Student: The target is the bacterial ribonuclease VapC: MSRAVLDASALLALLNQEVGAEKVAPFLADAAISTVNLAEVVTRLALAGMPESAIREVLNVLPLETVLFDVEQSIEVGLLAPATRPSGLSLGDRVCLVLARRLDATAVTADQAWADIDAGVSVKLIR

The starting nanobody, numbered sequentially along its chain, is: EVQLVESGGGLVQPGGSLRLSCTASGMTRRIIFIGWYRQAPGNQRELAATIIGNFIEIYADSVKGRFTISRDKNTVYLQMNSLKPEDTAVYYCHLVILGPTQPGADYWGQGTQVTVSS

Backbone model:
């Protein structure tokens, strides 16, 4: 049984029913997301014009554990930048990878740039 | 433009069954989820069951094993078996939509009464 940590692209693919959405669904049984990546998802929903009440209901029904981003994670995220810079991963991508490493979980993403990451974390590409 | 048409409520004895339906029309945007919330007198509205996309069913713990949600295009059904007095509530259809060129939105049905009483 493999625990998963979702990045924003994976969760958005599920919500938008994009290619790969069906590959996210099995991970939801034991999934976590950092509050940083959750903020990215909320940002995208808000920019799409979704009202606050609807956004809150979407988050309420999703069976995800939300994990607060703290100082120790901040340091680990910064320290991960040299290893991930060649792949062009954003700050939020590194947040997801750090959380996955801390939980000994698979990082789930729609971003193919993660395929070449050597960060000590199993990665599942959903497309 | 968007309309939700609910049916299927009623009075039933404990242990009985009801099947709710809700048909959504007037949409040109993706449904993120469609499902059912319920509100008993004196309580806050709570999720009963919803389906995300076409394949993820979410149930409140209080109804797992007794209720089954299903979706056929823009119609969602809630099969309610082994009904208990505590299932007595107004059941509301709830729809959340998102589109590429128009704002996301949510919509609520008018509600249908379910009463479980001996």
């Amino acid at each position: 049984m493999s625990r998963a940590v979702l990045d924003a692209s994976a969760l958005l693919a599920l919500l938008n029913q994009e290619v790969g959405a069906e590959k996210v669904a099995p991970f939801l049984a034991d999934a976590a997301i950092s509050t940083v990546n959750l903020a990215e998802v909320v940002t995208r929903l808000a920019l799409a014009g979704m009202p606050e009440s609807a956004i809150r209901e979407v988050l309420n029904v999703l069976p995800l554990e939300t994990v607060l981003f703290d100082v120790e994670q901040s340091i680990e995220v910064g320290l991960l930048a040299p290893a991930t810079r060649p792949s062009g991963l954003s700050l939020g991508d590194r947040v997801c990878l750090v959380l996955a490493r801390r939980l000994d979980a698979t990082a789930v993403t729609a971003d193919q740039a993660w395929a070449d990451i050597d960060a000590g974390v199993s990665v599942k590409l959903i497309r | 433009e968007v309309q939700l048409v609910e049916s299927g409520g009623g009075l039933v004895q404990p242990g009985g069954s009801l099947r709710l339906s809700c048909t959504a029309s007037g949409m040109t945007r993706r449904i993120i989820f469609i499902g059912w919330y319920r509100q008993a007198p004196g309580n806050q509205r709570e999720l009963a069951a919803t389906i995300i996309g076409n394949f993820i069913e979410i149930y409140a713990d209080s109804v797992k094993g007794r209720f089954t949600i299903s979706r056929d295009k823009n119609t969602v059904y809630l099969q309610m078996n082994s009904l208990k007095p505590e299932d007595t509530a107004v059941y509301y259809c709830h729809l959340v939509i998102l589109g590429p060129t128009q704002p996301g939105a949510d919509y609520w049905g008018q509600g249908t009464q379910v009463t479980v009483s001996s």

Tutor: All structures and binding effects here are computed predictions, plausible but not measured.

Student: The first candidate is G99S+Q102G, in the binder's CDR3. G99 has no stable contact, and Q102 only grazes target A48. What happens?

Tutor: It underperforms in silico, so the starting design remains the current lead. S99 finds no partner and G102 still grazes A48, leaving the decline unexplained by contacts.

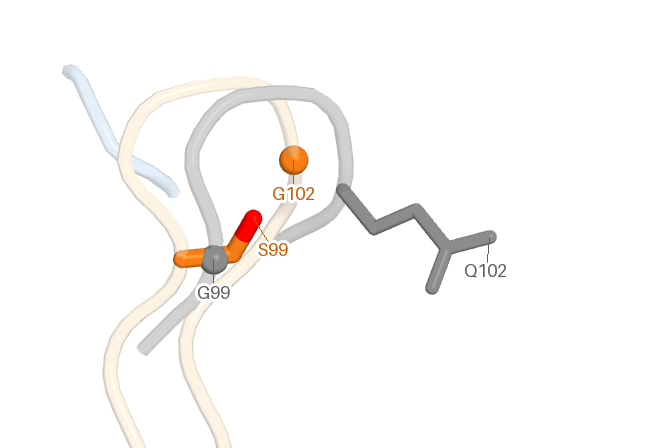
G99S+Q102G, with old side chains gray and new ones orange; target residues, blue in close-ups, are too distant to appear here. Dashes in these pictures mark polar contacts in a single prediction; the text follows the consensus of the predictions, so the two can differ.

Student: What about I58Y+P103M? I58 in CDR2 rests against target P63, and P103 in CDR3 against target G49.

Tutor: Predicted affinity decreases. Y58 shifts to target V61, while M103 only brushes target A48 and G49. Losing proline's rigidity may loosen CDR3, but either mutation could be responsible.

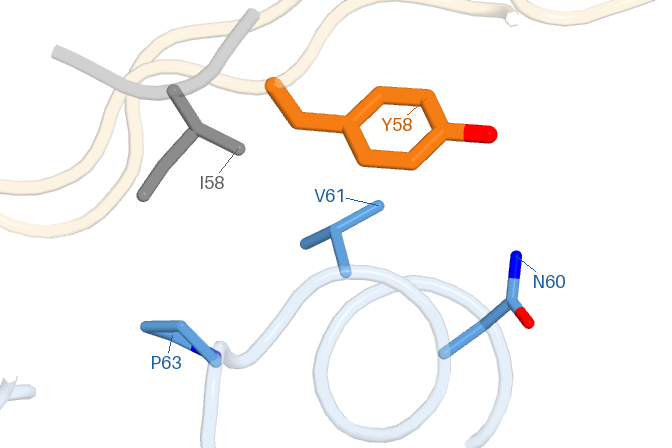
I58Y beside target N60, V61 and P63.

Student: In I52Q+G104Q, CDR2's I52 starts out skimming target V61 and L62, and CDR3's G104 makes a backbone-to-backbone hydrogen bond with target A48. How does it fare?

Tutor: The predicted effect is negative. Q52 hydrogen-bonds to the backbone of target L14, but Q104 loses the A48 bond. Perhaps the new bond cannot make up for a detached CDR3 anchor.

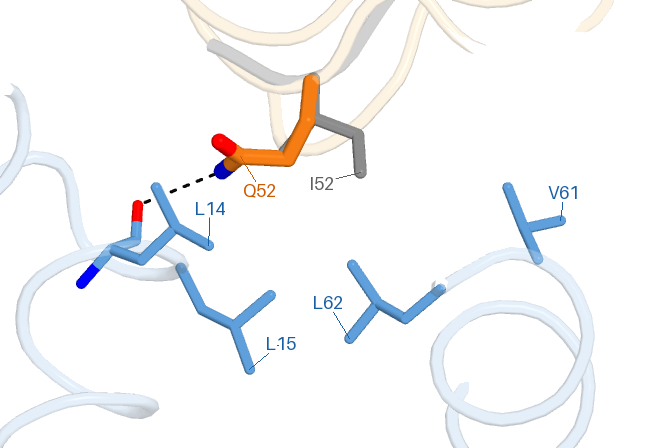
I52Q among target L14, L15, V61 and L62.

Student: And I32V+T101S? I32 in CDR1 leans on target L15, while T101 in CDR3 has no lasting contact.

Tutor: Predicted affinity is about unchanged, and the current lead stays. V32 still meets L15 and S101 remains free, so the methyl group lost at each position seems dispensable.

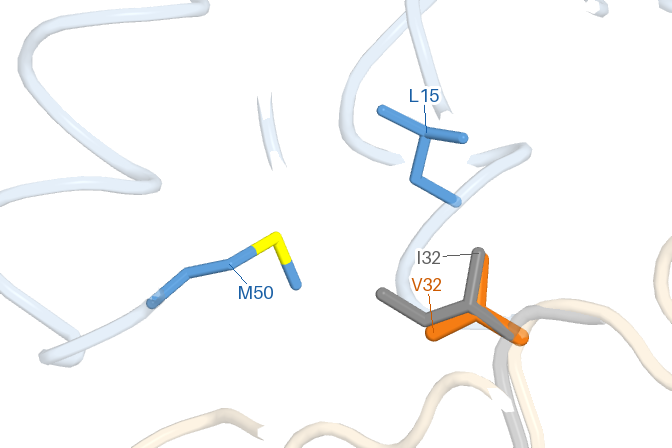
I32V with target L15 and M50.

Student: I58Q+D106N changes the residue against target P63 and a CDR3 aspartate lying against target A54. What follows?

Tutor: This candidate underperforms in silico. N106 keeps A54 and adds a hydrogen bond to target S53, but Q58 hardly reaches target V61 and P63, and binder I56 loses target L14. Weaker CDR2 packing may outweigh the added bond.

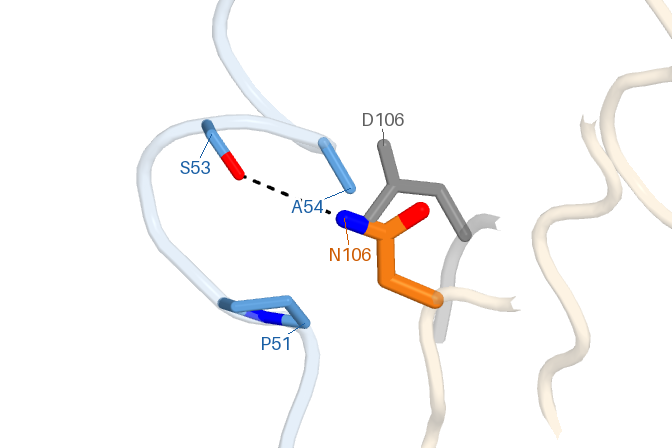
D106N near target P51, S53 and A54.

Student: How about G104D+A105L? G104 has its backbone bond to target A48, and its neighbor A105 just brushes target P51.

Tutor: Predicted affinity decreases sharply. The binder cannot be placed reliably, so there are no new contacts to interpret. Glycine permits close approaches and unusual backbone angles, and added bulk and charge may disrupt this stretch of CDR3.

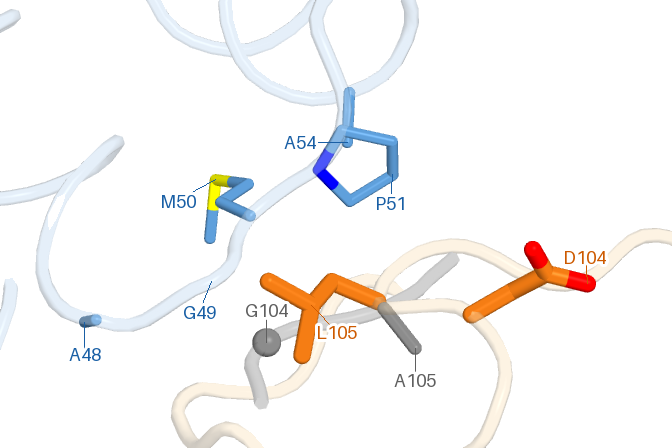
G104D+A105L laid onto the earlier design's pose, with target A48, G49, M50, P51 and A54.

Student: F55L+I58L puts two leucines in CDR2. F55 lies across target L14, A21, E22 and A25, and I58 meets target P63. Does it matter?

Tutor: The predicted effect is roughly neutral, and neither mutation is kept. L55 retains only A21 and A25, whereas L58 reaches target V61 as well as P63. The loss and gain may offset each other.

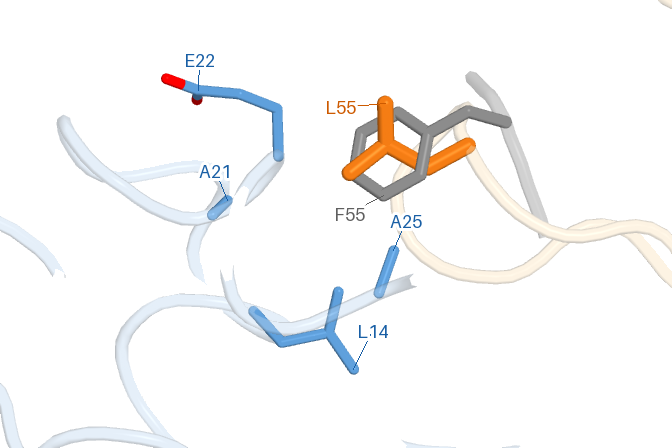
F55L facing target L14, A21, E22 and A25.

Student: Next is R30N+I52L+I56L+D106E. CDR1's R30 hydrogen-bonds to the backbone of target N16, and I52 skims target V61 and L62. CDR2's I56 contacts target L14, A25 and L28, and D106 meets target A54.

Tutor: It outperforms in silico and becomes the current lead, with all four mutations carried forward. N30 rests against target Q17, L52 against target L14, and L56 against target L28 and P63. E106 keeps A54 and hydrogen-bonds to target S53.

Leucine branches farther from the backbone than isoleucine, which may suit this nonpolar surface, and glutamate has more reach than aspartate. Still, no single mutation can take the credit: N106 also bonds to S53, in a candidate that underperforms.

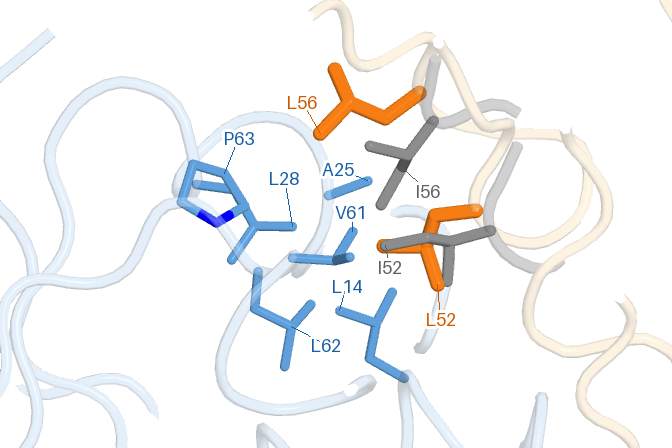
I52L and I56L amid target L14, A25, L28, V61, L62 and P63.

Student: From that lead, what does I58T+V96I do? I58 now sits against target V61, and V96 in CDR3 hardly reaches target M50 and V58.

Tutor: Predicted affinity increases, making this the current lead. I96 settles against target M50 and A54, while T58 only grazes V61. Isoleucine's extra carbon plausibly fills a nonpolar gap where the target's loop meets a helix, though the two mutations are not tested separately.

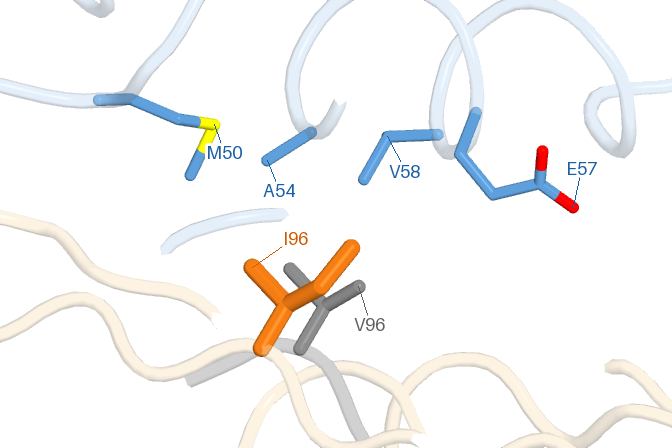
V96I beside target M50, A54, E57 and V58.

Student: Consider F33W+T50D+G53E+G104L. CDR1's F33 presses on target E57 and V61. In CDR2, T50 grazes target V61 and G53 grazes target Q17. G104 bonds to target A48.

Tutor: The predicted effect is strongly negative, and no trustworthy bound arrangement emerges. Tryptophan could crowd the target's helix, the acids could be costly to bury, and leucine could disturb the backbone bond. These possibilities cannot be separated.

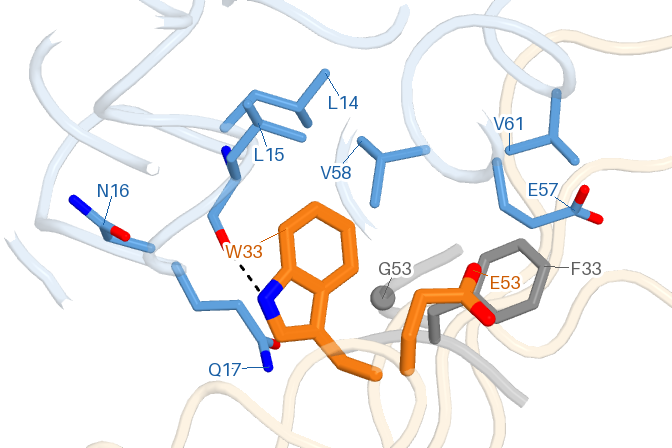
F33W and G53E with target L14, L15, Q17, E57, V58 and V61.

Student: What of I97T+L98M in CDR3? I97 lightly touches target M50, and L98 sits firmly against it.

Tutor: It performs about the same in silico and is not adopted. T97 still grazes M50, and M98 contacts both M50 and target L45. Methionine seems a passable nonpolar substitute here.

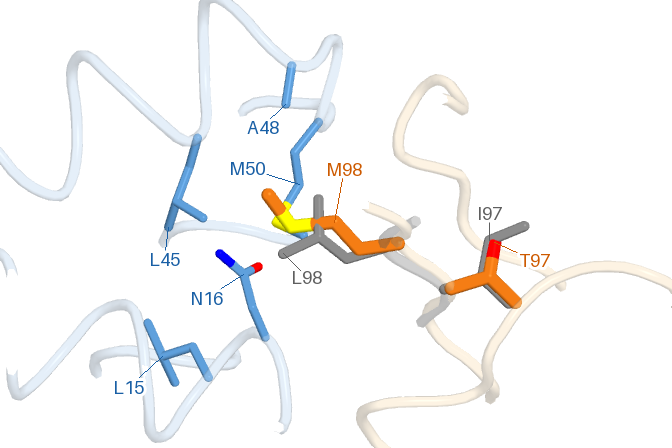
I97T+L98M near target L15, N16, L45, A48 and M50.

Student: And F33M+G104R, replacing the ring on target E57 and V61 and the glycine bonded to target A48?

Tutor: Predicted affinity decreases. M33 keeps both partners, but R104 has no stable contact. Binder L98 also loses target M50, and binder E106 loses its packing against target A54, suggesting that CDR3 is less well seated.

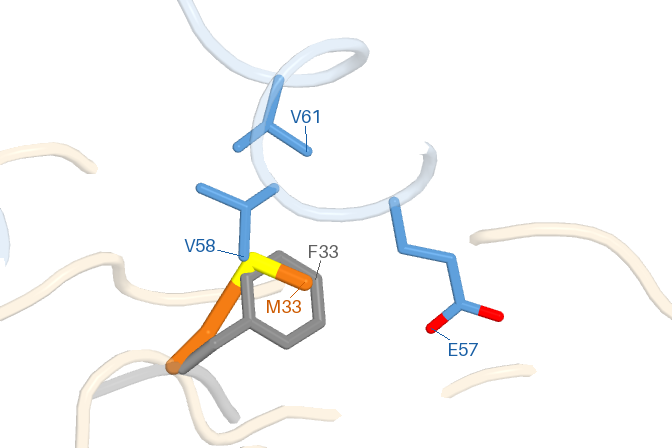
F33M against target E57, V58 and V61.

Student: How does I32V+G53A do? In this lead, I32 only skims target L15, Q17 and M50, and G53 skims Q17.

Tutor: There is little change in predicted affinity, so the current lead stands. V32 packs against L15 and A53 against target L14, but these closer contacts bring no evident net benefit.

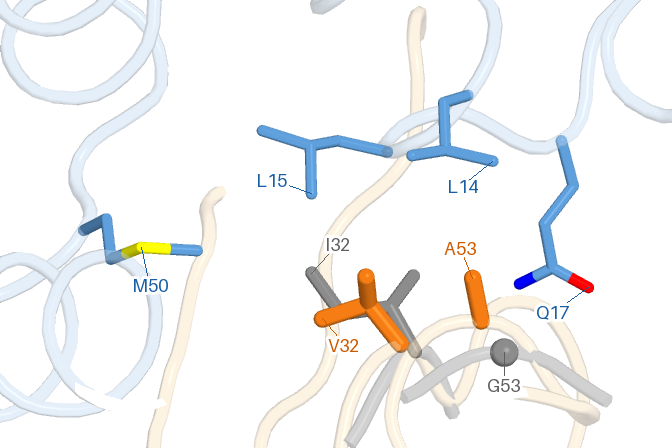
I32V+G53A with target L14, L15, Q17 and M50.

Student: I31T+N54Y alters two neighbors of target Q17. CDR1's I31 bonds to it through the backbone, and CDR2's N54 brushes it. What is the result?

Tutor: The pair underperforms in silico. T31 loses the hydrogen bond, and Y54 still only brushes Q17. Threonine has the same backbone groups as isoleucine, so the loss may reflect a shift in the loop.

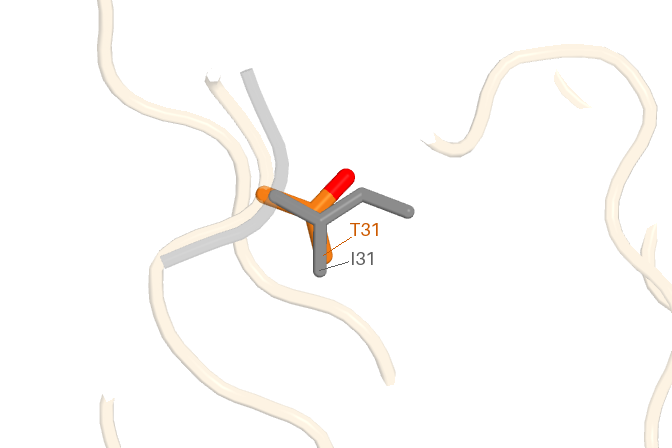
I31T, with no target residue near enough to draw.

Student: Take F55W+T58V+G104A+A105F. F55 now covers target L14, A25 and L28, and G104 bonds to target A48. T58 and A105 graze target V61 and P51, respectively.

Tutor: The predicted effect is negative. W55 spreads over target L14, Q17, A21, E22 and A25, and V58 remains marginal, while A104 and F105 have no lasting contacts. Even alanine may be too large at position 104, although the accompanying mutations cloud that inference.

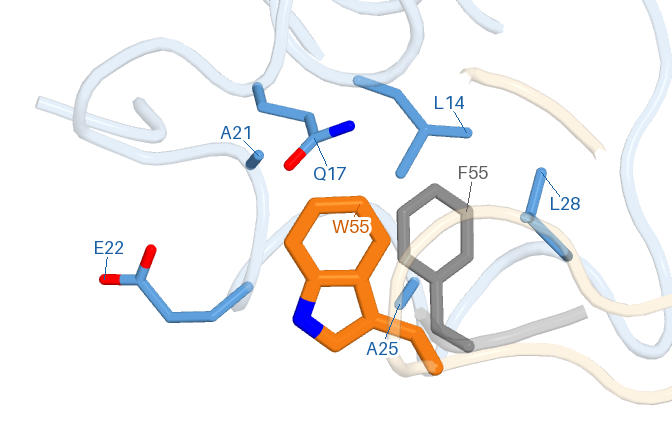
F55W among target L14, Q17, A21, E22, A25 and L28.

Student: What about T28S+F33L+F55V+Q102G? CDR1's T28 has no stable partner, and Q102 grazes target A48. F33 meets target E57 and V61, and F55 covers target L14, A25 and L28.

Tutor: Here predicted affinity decreases. L33 keeps V61 but trades E57 for target V58, V55 retains only A25, and S28 and G102 sit free. The smaller side chains probably cover these helices less well than the aromatic rings.

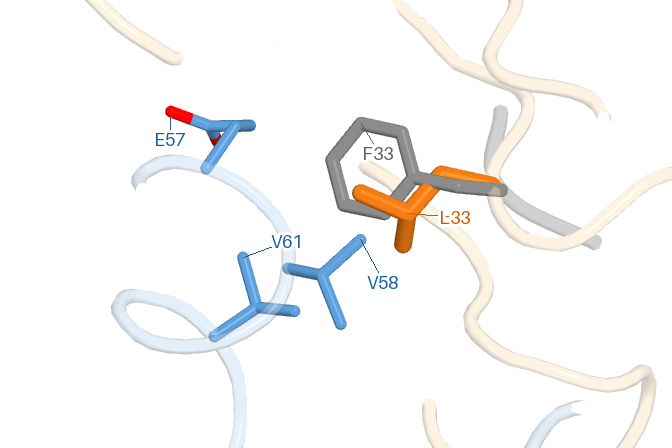
F33L beside target E57, V58 and V61.

Student: G53A+Q102G pairs two mutations seen before. G53 brushes target Q17, and Q102 brushes target A48. How do they do together?

Tutor: The predicted effect is positive, and both join the current lead. A53 lightly touches target L14 and Q17, and G102 has no stable contact. Nearby, binder N54 gains a hydrogen bond to Q17, and binder T58 closes against target V61.

Alanine may steady CDR2 while glycine relaxes CDR3. Yet the earlier candidates carrying either mutation show no gain, so the benefit seems to depend on context.

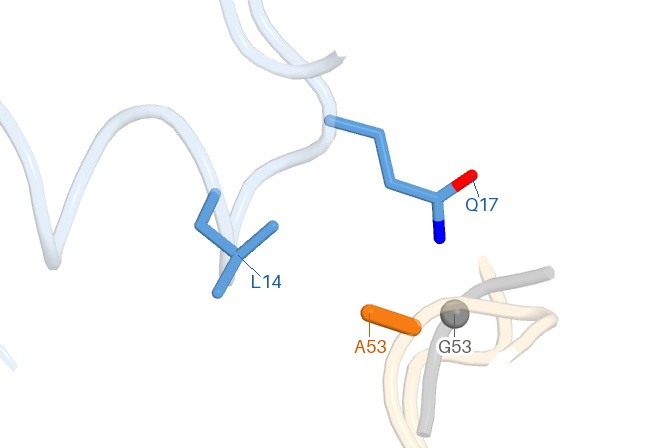
G53A near target L14 and Q17.

Student: And L98M+A105G? L98 now rests against target L45 and M50, while A105 grazes target P51.

Tutor: It underperforms in silico. M98 keeps L45 but exchanges M50 for target N16, G105 makes no stable contact, and binder I31 loses its backbone bond to target Q17. Since L98M is tolerated alongside I97T, another glycine may leave CDR3 too flexible, though the lead has also changed since then.

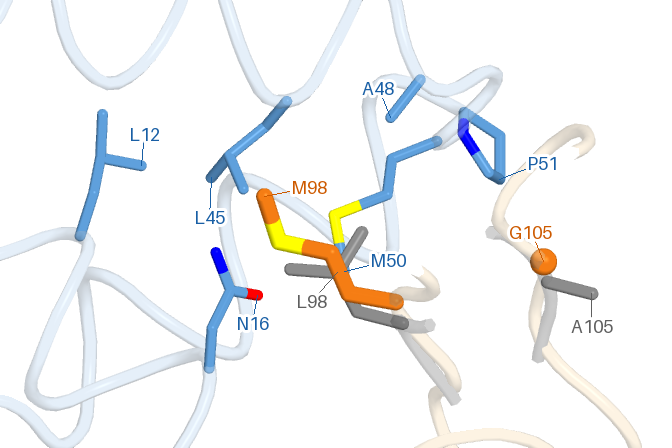
L98M+A105G with target N16, L45, A48, M50 and P51.

Student: Which design comes out best overall?

Tutor: The one carrying R30N+I52L+G53A+I56L+I58T+V96I+Q102G+D106E. It far outperforms the start in silico, and its interface is predicted with confidence. Its sequence is: EVQLVESGGGLVQPGGSLRLSCTASGMTRNIIFIGWYRQAPGNQRELAATILANFLETYADSVKGRFTISRDKNTVYLQMNSLKPEDTAVYYCHLIILGPTGPGAEYWGQGTQVTVSS

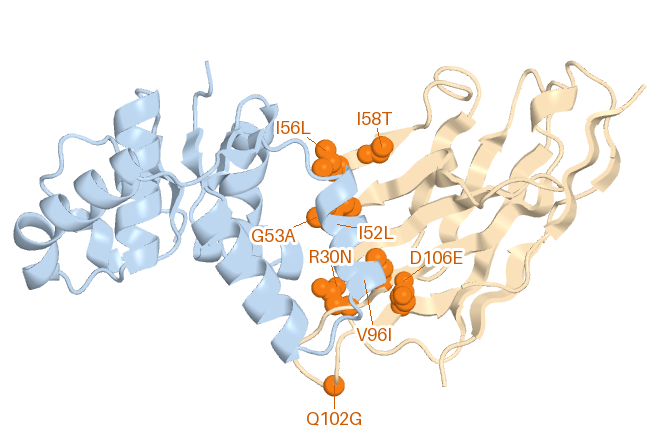
The whole final complex, with the target pale blue, the binder pale orange and side chains that differ from the start as orange spheres.

Student: So what does this target want from a binder?

Tutor: The predictions favor well-fitted nonpolar side chains over its helices and adjoining loops. Phenylalanine suits binder position 33, against target E57 and V61, and position 55, against target L14, A25 and L28. Aliphatic residues fill in around them: binder L52 on target L15, V58, V61 and L62, L56 on target P63, and I96 and L98 around target M50.

They also favor a set of hydrogen bonds. The binder's I31 backbone and N54 engage target Q17, and E106 reaches target S53. Framework Y37 bonds to target E57, with binder H94 packed alongside, though neither is varied here. Small residues at binder positions 53 and 102 are favored as a pair.

Most consistently, the predictions favor keeping G104 and its backbone bond to target A48. Every candidate replacing it underperforms, although each carries other mutations too. They also argue against shrinking both phenylalanines together, or adding bulk and charge at several close-fitting positions at once.